# Designing a minibinder against an Amycolatopsis DUF4440 domain-containing protein

Target sequence: MLRPSAGANFEGVETFEELLTRWRDAEARGDARAWEPLLAADFRGDGPAGRVLGKADWPGRAPSGAFRWTILRVTPSVGVATGHRDGAGCTVVAARRAGRWQIVNVQRGS

Starting binder, the first template: MSKTREELRDEINRQFNIAFSKVYSSSLSREEKQRLLNELDKLVEEVYGDPDLSKERLEEILKQLKEIIEKSQ

Backbone model:
Amino acid sequence: MLRPSAGANFEGVETFEELLTRWRDAEARGDARAWEPLLAADFRGDGPAGRVLGKADWPGRAPSGAFRWTILRVTPSVGVATGHRDGAGCTVVAARRAGRWQIVNVQRGS
Amino acid sequence: MSKTREELRDEINRQFNIAFSKVYSSSLSREEKQRLLNELDKLVEEVYGDPDLSKERLEEILKQLKEIIEKSQ
């Protein structure tokens, strides 16, 4: 446990909180190689100009500030968090699939 | 025009966000809030656990979400 193998290509995100932390940190660094795998293949998110975007078009980076959150709900396979990202209200939904937590939805809102 | 499955899922995503917000901020009793949150838990697990839900089932879920929102006002 203390020494996970280097290049752990099968190491999944084990909790919703770990997922949110990794995503926040990766976006704050502008590190697309880090944040892209955290998004589910069927991801949908609110992008610029109010457009809903899929994973391939997601711009990623949150340039004005890191995501800050409160976890509203965690079921065995779905997590919901609300907070602030890039100066605006934000809701993030994640799902646990095949033992791995991934972000499925990001909404902007007040 | 009728919505596509993708459009229904986008609308359902929006309605989940509204529903959680409305239930948490409502003046409902703690017991009723917990009941509605349990219903929402089942719906989120169904929607996000099965990307292949039919249009008909998505429409039914959307209706259920709107009913929860109405109960929370």

All structures and binding effects here are computed predictions, with no experimental measurement behind them.

## 1. What does Tyr48Val do to the binder?

Prediction: Tyr48Val makes predicted binding much weaker, so the template stays. The tyrosine, on the binder's second helix, covers target Val78, Val93 and Val104. Valine keeps the backbone hydrogen bond to target Arg97 but reaches only Val104, suggesting that this hydrophobic patch needs a larger side chain.

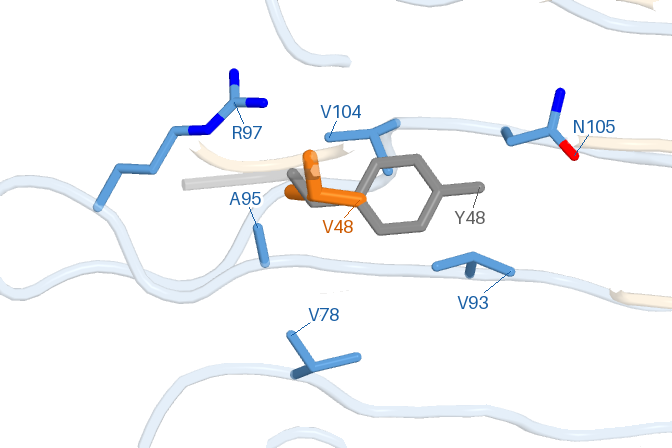
Tyr48Val near target Val78, Val93 and Val104, with the old side chain gray, the new one orange and target residues blue. Only one of the repeated predictions is pictured each time, with dashes for its possible hydrogen bonds; the text follows the consensus of the predictions, so the two can differ.

## 2. How does Arg14Lys/Tyr24Gln/Glu45Leu fare?

Prediction: This mutant is set aside, with far weaker predicted binding. In the template, Arg14 grazes target Gln107, Tyr24 hydrogen-bonds to the backbone of target Leu72, and Glu45 to target Thr75. Leucine cannot make that last bond, but the mutant has no reliable placement and no single mutation can be blamed.

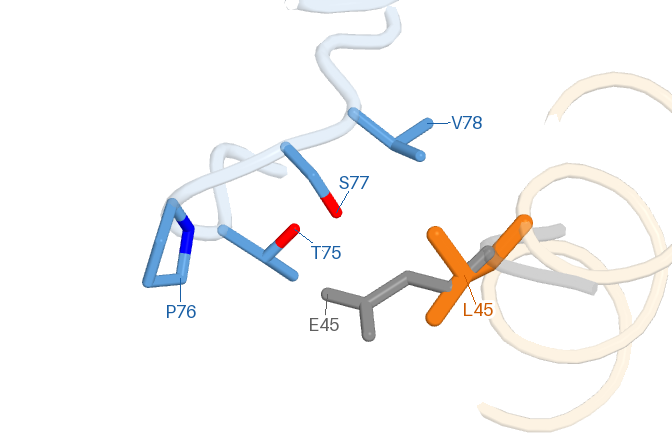
Glu45Leu beside target Thr75, Ser77 and Val78.

## 3. What happens with Asp41Phe?

Prediction: Asp41Phe gives stronger predicted binding and becomes the template. The aspartate, on the second helix, forms a salt bridge with target Arg73 and touches Thr75. Phenylalanine stays against both and extends to target Val78 and Val80. Burying this nonpolar surface probably outweighs the lost charge pair.

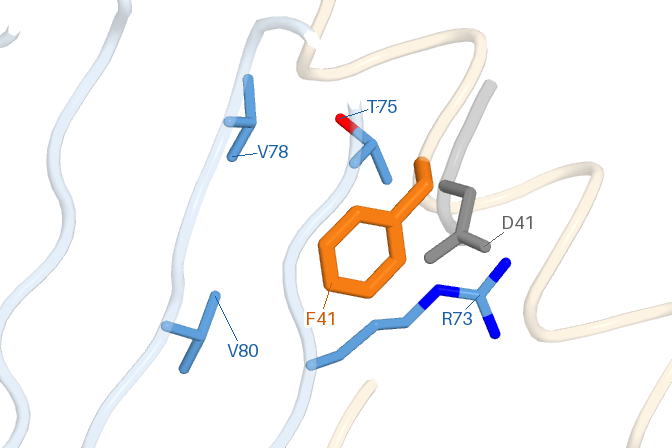
Asp41Phe with target Arg73, Thr75, Val78 and Val80.

## 4. What is the effect of Arg14Ala?

Prediction: Predicted binding is much weaker with Arg14Ala, which is dropped. Arg14, on the first helix, only brushes target Gln107, and alanine makes no lasting contact. Yet the binder shifts, its Asn13 loses a hydrogen bond to Gln107, and its Phe16 leaves target Val80 and Val93. The arginine's own contacts do not explain this.

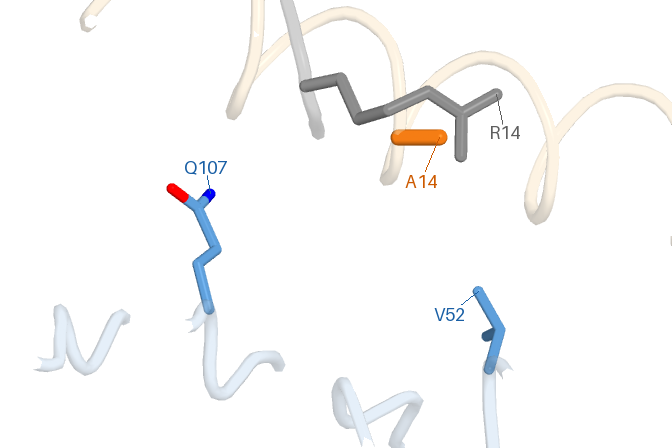
Arg14Ala near target Val52 and Gln107.

## 5. What follows from Asn13Leu/Tyr48Ser/Pro51Leu?

Prediction: The mutant's predicted binding is far weaker, and the template stands. It replaces Asn13, which contacts target Asn105 and Gln107, the Tyr48 ring over the target's valines, and a loop proline at the interface's edge. No dependable bound arrangement emerges. Losing the ring is a plausible cause, given mutant 1, but is not isolated here.

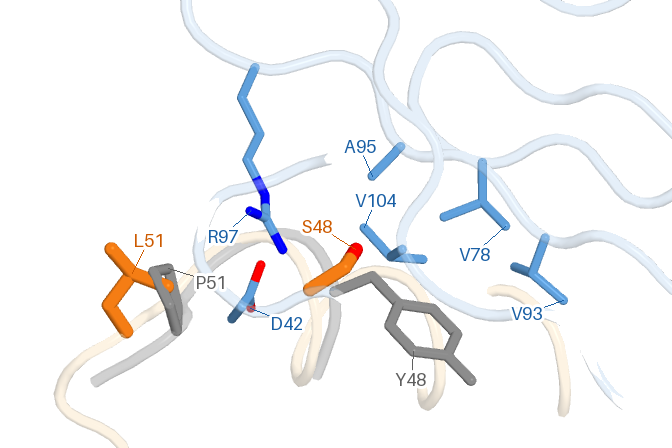
Tyr48Ser/Pro51Leu laid onto the template's pose, near target Val93, Arg97 and Val104.

## 6. What does Asn13Ser/Phe20Lys change?

Prediction: Predicted binding is about the same, so the template is kept. Ser13 hydrogen-bonds to target Asn105, replacing the asparagine's bond to Gln107. Phe20, on the first helix, lies against target Leu72, Arg73 and Val80; lysine retains Leu72 and hydrogen-bonds to Thr91 and the Ser110 backbone. Polar gains may offset the lost ring.

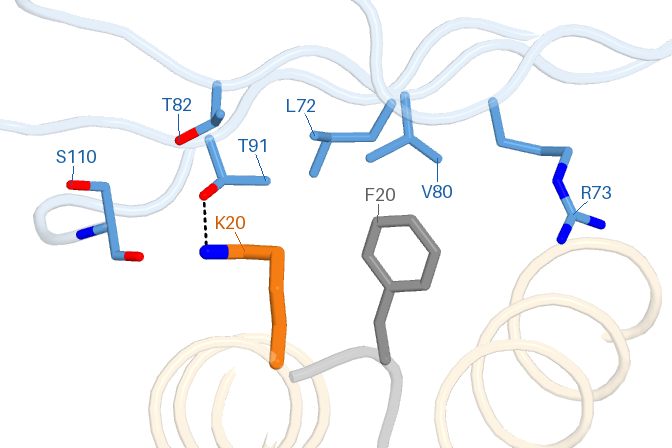
Phe20Lys among target Leu72, Val80, Thr91 and Ser110.

## 7. How does Tyr24Lys/Glu45Trp compare?

Prediction: The pair leaves predicted binding roughly unchanged and is not adopted. Position 24 moves from the fringe of target Leu72 to Gly109 and Ser110. Trp45 gives up the glutamate's hydrogen bond to target Thr75 but spreads over Arg73, Gly79 and Val80. The binder shifts and its Asn13 changes partners, so gains and losses may cancel.

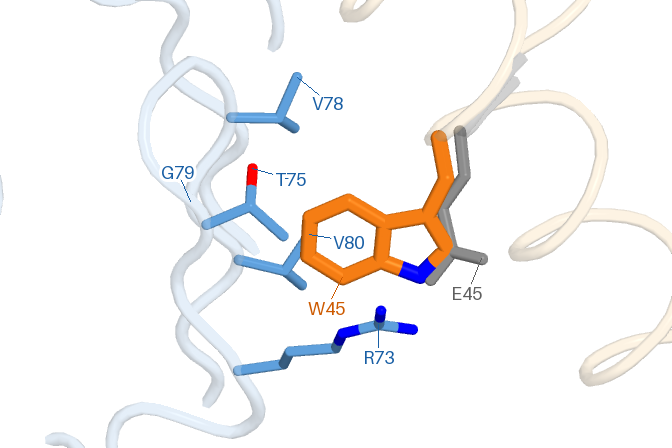
Glu45Trp with target Arg73, Thr75, Val78 and Val80, the old binder laid onto the new pose.

## 8. What about Asn17His?

Prediction: Asn17His makes little difference to predicted binding, and the template remains. In the template, this first-helix asparagine touches only target Gln107. Histidine also reaches Cys90, Arg108 and Gly109 and hydrogen-bonds to Thr91. Meanwhile binder Asn13 loses its bond to Gln107 and binder Phe16 its valine contacts, perhaps cancelling the gain.

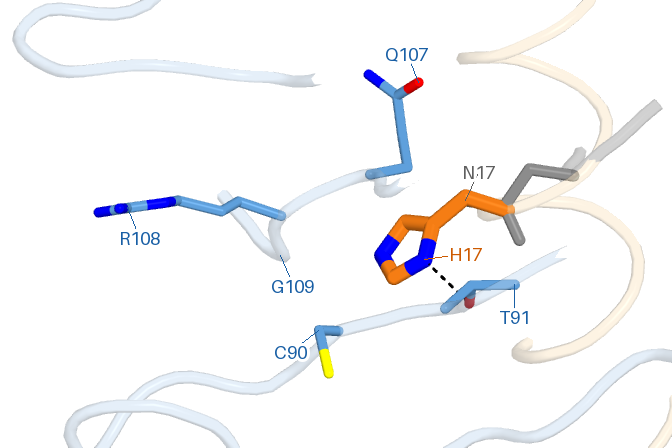
Asn17His with target Cys90, Thr91, Gln107 and Gly109.

## 9. What comes of Glu6Gln/Asn13Ala/Asn17His?

Prediction: Predicted binding is stronger, making this mutant the template. Gln6 stays against target Arg44 without the glutamate's salt bridge, and Ala13 largely withdraws from target Asn105 and Gln107. His17 hydrogen-bonds to target Thr91 and now the Gly109 backbone too. Since histidine alone was neutral, its companions appear to matter, possibly by letting the helix settle differently.

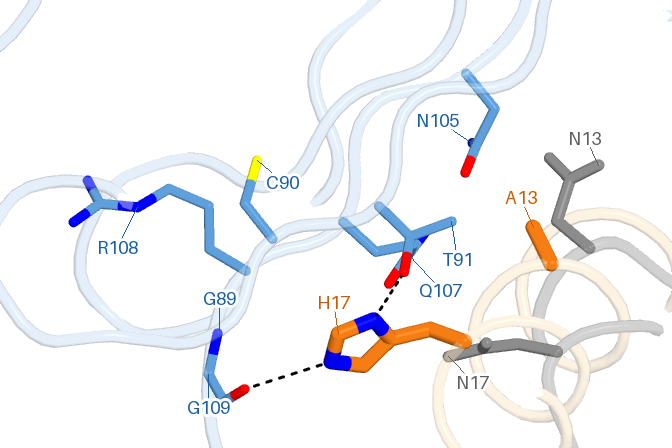
Asn17His/Asn13Ala near target Thr91, Asn105, Gln107 and Gly109.

## 10. What does Asp10Ser/Ser21Arg do?

Prediction: With stronger predicted binding, this pair is carried forward as the template. Ser10 gives up the aspartate's salt bridge to target Arg44. Farther along the first helix, Ser21 has no steady contact, whereas arginine hydrogen-bonds to target Thr82 and the Gly83 backbone and rests against Gly89. That reach likely helps, though neither mutation is tested alone.

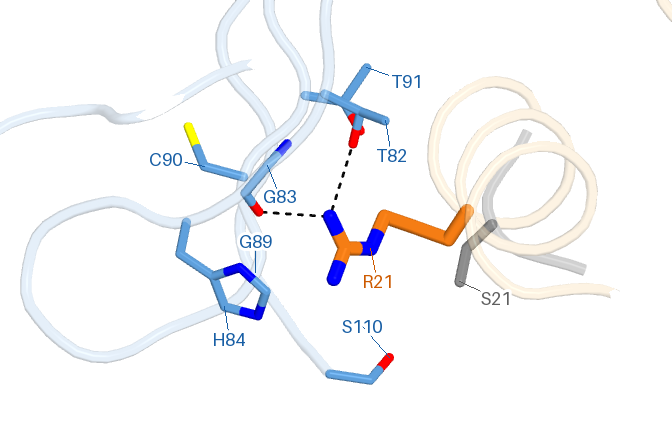
Ser21Arg with target Thr82, Gly83 and Gly89.

## 11. What results from Phe20Pro/Phe41Leu/Glu45Asp?

Prediction: Predicted binding becomes far weaker, and the mutant is discarded. Both replaced rings meet target Val80, while Glu45 hydrogen-bonds to target Thr75 and Ser77. All the substitutes are smaller, and proline tends to disrupt helices. Any of these could contribute, as the mutant cannot be placed with confidence.

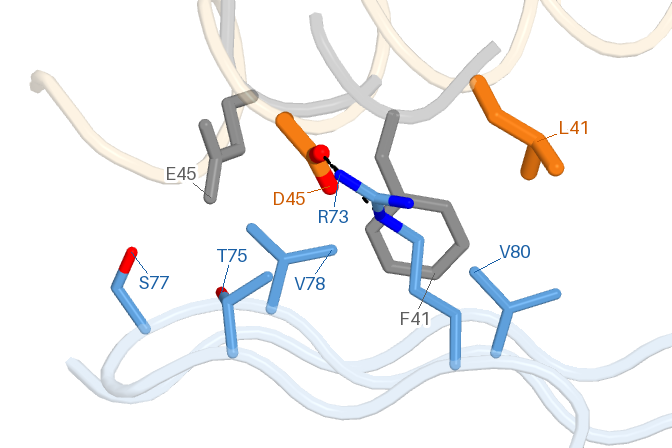
Phe41Leu/Glu45Asp near target Thr75, Ser77, Val78 and Val80.

## 12. How does Arg14Gln fare?

Prediction: Arg14Gln has about the same predicted binding, leaving the template in place. Arginine skims target Val52 and Gln107, and glutamine skims only Gln107. Positive charge therefore seems unnecessary here, although the alanine result on an earlier template suggests that the side chain still matters.

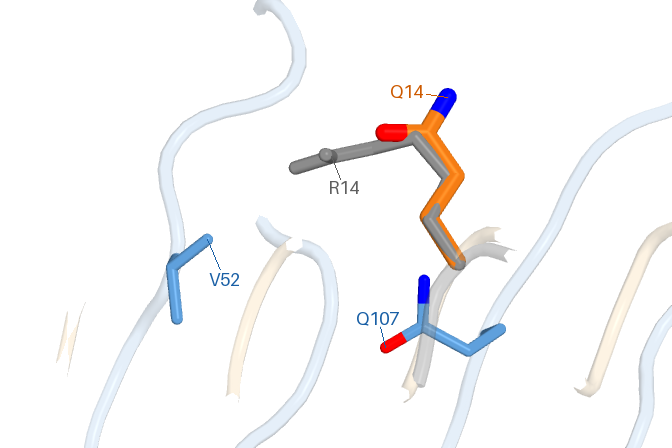
Arg14Gln beside target Val52 and Gln107.

## 13. What happens with Gln6Glu/His17Ser/Phe41Tyr?

Prediction: The combination is not kept, as predicted binding is much weaker. Glu6 restores the salt bridge to target Arg44, but Ser17 loses the histidine's hydrogen bonds and touches only target Gln107. Tyr41 leaves target Thr75, Val78 and Val80, lying against Leu72 and Arg73. The salt bridge apparently cannot compensate for these losses.

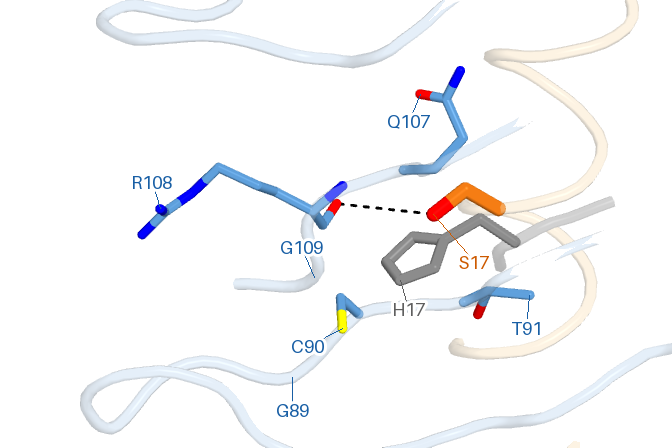
His17Ser near target Cys90, Thr91, Gln107 and Gly109.

## 14. What is the effect of Tyr48Asp?

Prediction: Tyr48Asp yields far weaker predicted binding, and the template holds. The binder sits differently, with the aspartate hydrogen-bonding to target Thr75 and Ser77 instead of covering Val93 and Val104. A short, charged side chain presumably suits that hydrophobic patch poorly.

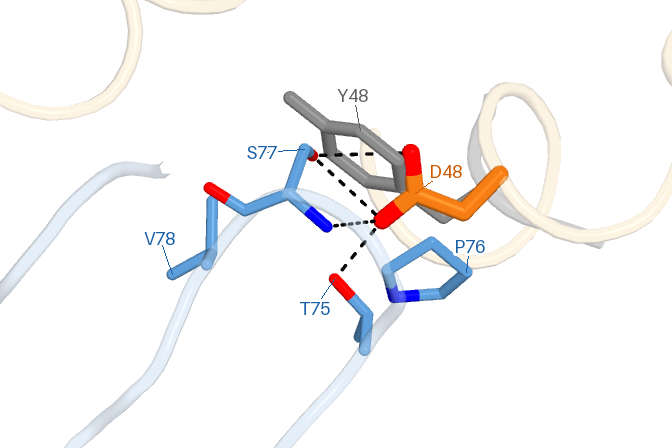
Tyr48Asp with target Thr75, Pro76 and Ser77, the old binder laid onto the new pose.

## 15. What does Phe20Leu change?

Prediction: Predicted binding is much weaker with Phe20Leu, so phenylalanine stays. Leucine retains target Leu72 but trades Val80 and Thr91 for Thr82, and binder Arg21 loses its hydrogen bonds. Hydrophobicity alone seems insufficient. Reach may matter, since the long lysine of mutant 6 contacted target Thr91 and was tolerated alongside Asn13Ser.

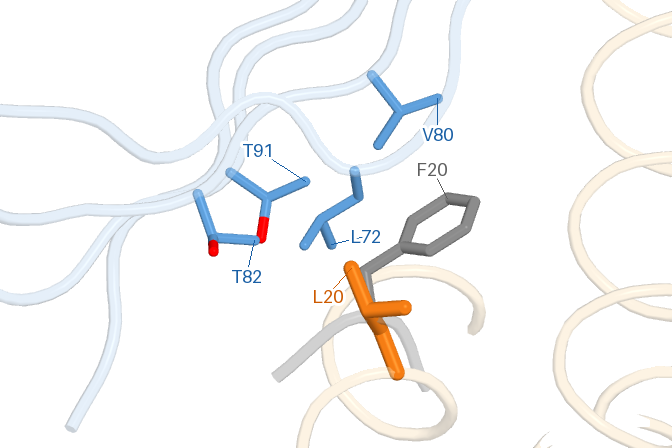
Phe20Leu among target Leu72, Val80, Thr82 and Thr91.

## 16. How does Arg14Leu/Tyr24Leu/Glu45Arg compare?

Prediction: This mutant shows far weaker predicted binding and is left behind. Leu14 settles against target Gln107, while position 24 exchanges target Thr70 and Thr82 for Leu72. Arg45 still touches target Val78 but lacks the glutamate's hydrogen bonds to Thr75 and Ser77. Binder Arg21 also loses target Thr82, so several losses may add up.

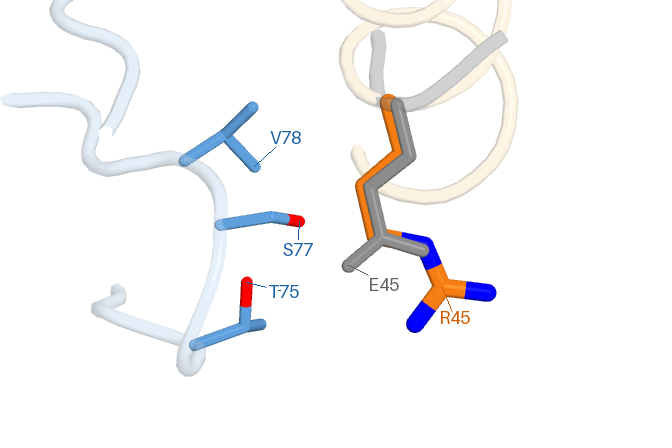
Glu45Arg beside target Thr75, Ser77 and Val78.

## 17. What comes of Ala13Ser/Leu37Tyr/Tyr48Trp?

Prediction: Predicted binding hardly changes, and the template is retained. Ser13 touches target Gln107 as alanine does, and Tyr37 meets target Leu72 more fully than leucine. Trp48 preserves the contacts with target Val93, Val104 and Arg97 and adds Asn105, consistent with this patch accepting a large aromatic ring.

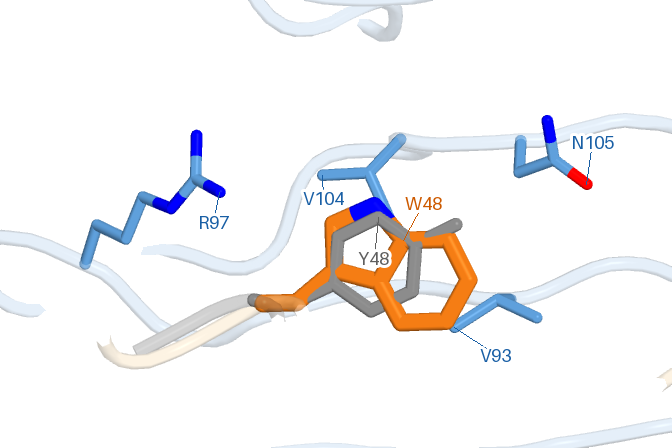
Tyr48Trp with target Val93, Arg97, Val104 and Asn105.

## 18. What does Gln6Asn/Asn38Leu do?

Prediction: The pair makes predicted binding much weaker and is not adopted. Position 6 only grazes target Arg44 either way. On the second helix, Leu38 cannot make the asparagine's hydrogen bond to target Arg73, and binder Phe20, Arg21 and Tyr24 also lose contacts. The missing Arg73 bond is a plausible but unisolated cause.

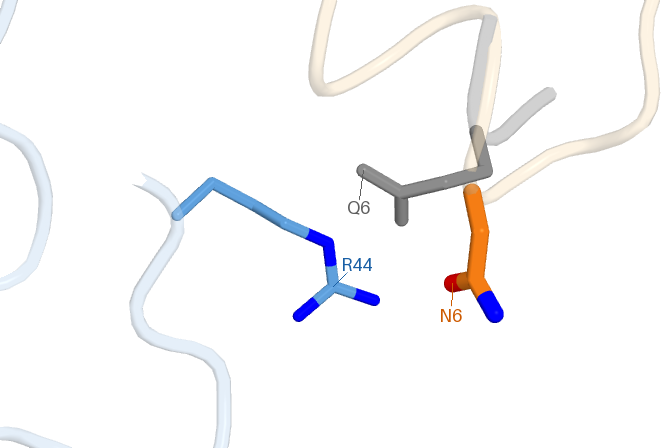
Gln6Asn near target Arg44.

## What does this target want from a binder?

The best design is mutant 10, which carries Glu6Gln/Asn13Ala/Asn17His, Asp10Ser/Ser21Arg and Asp41Phe. Its interface is modelled confidently, and its predicted binding is far stronger than the starting binder's.

Final sequence: MSKTRQELRSEIARQFHIAFRKVYSSSLSREEKQRLLNELFKLVEEVYGDPDLSKERLEEILKQLKEIIEKSQ

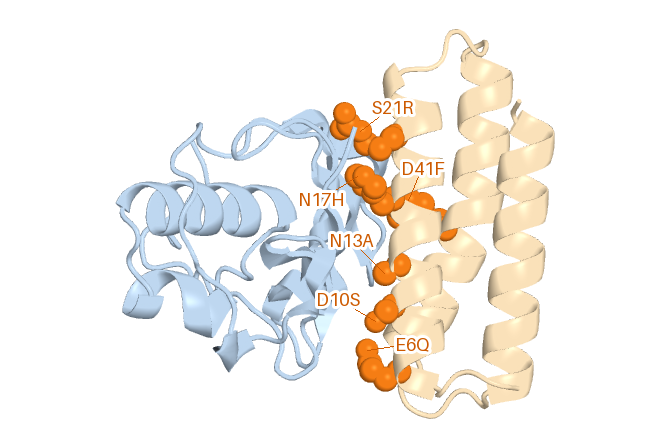
The final complex, with the target pale blue, the binder pale orange and side chains that differ from the start as orange spheres.

The predictions favor aromatic rings over the target's exposed valines: binder Phe41 on Val78 and Val80, Phe20 across Leu72, Val80 and Thr91, and Tyr48, or possibly tryptophan, on Val93 and Val104.

Around these, they favor polar side chains that reach hydrogen-bond partners, though this evidence comes mostly from combined mutations. Binder His17, accompanied by Gln6 and a small residue at 13, meets target Thr91 and Gly109. Binder Arg21 meets target Thr82 and Gly83, Asn38 meets Arg73, and Glu45 meets Thr75 and Ser77. Salt bridges to target Arg44 and Arg73 appear dispensable.

The predictions disfavor small side chains at binder position 48, leucine at 20 and alanine at 14, where arginine or glutamine serves despite little direct contact.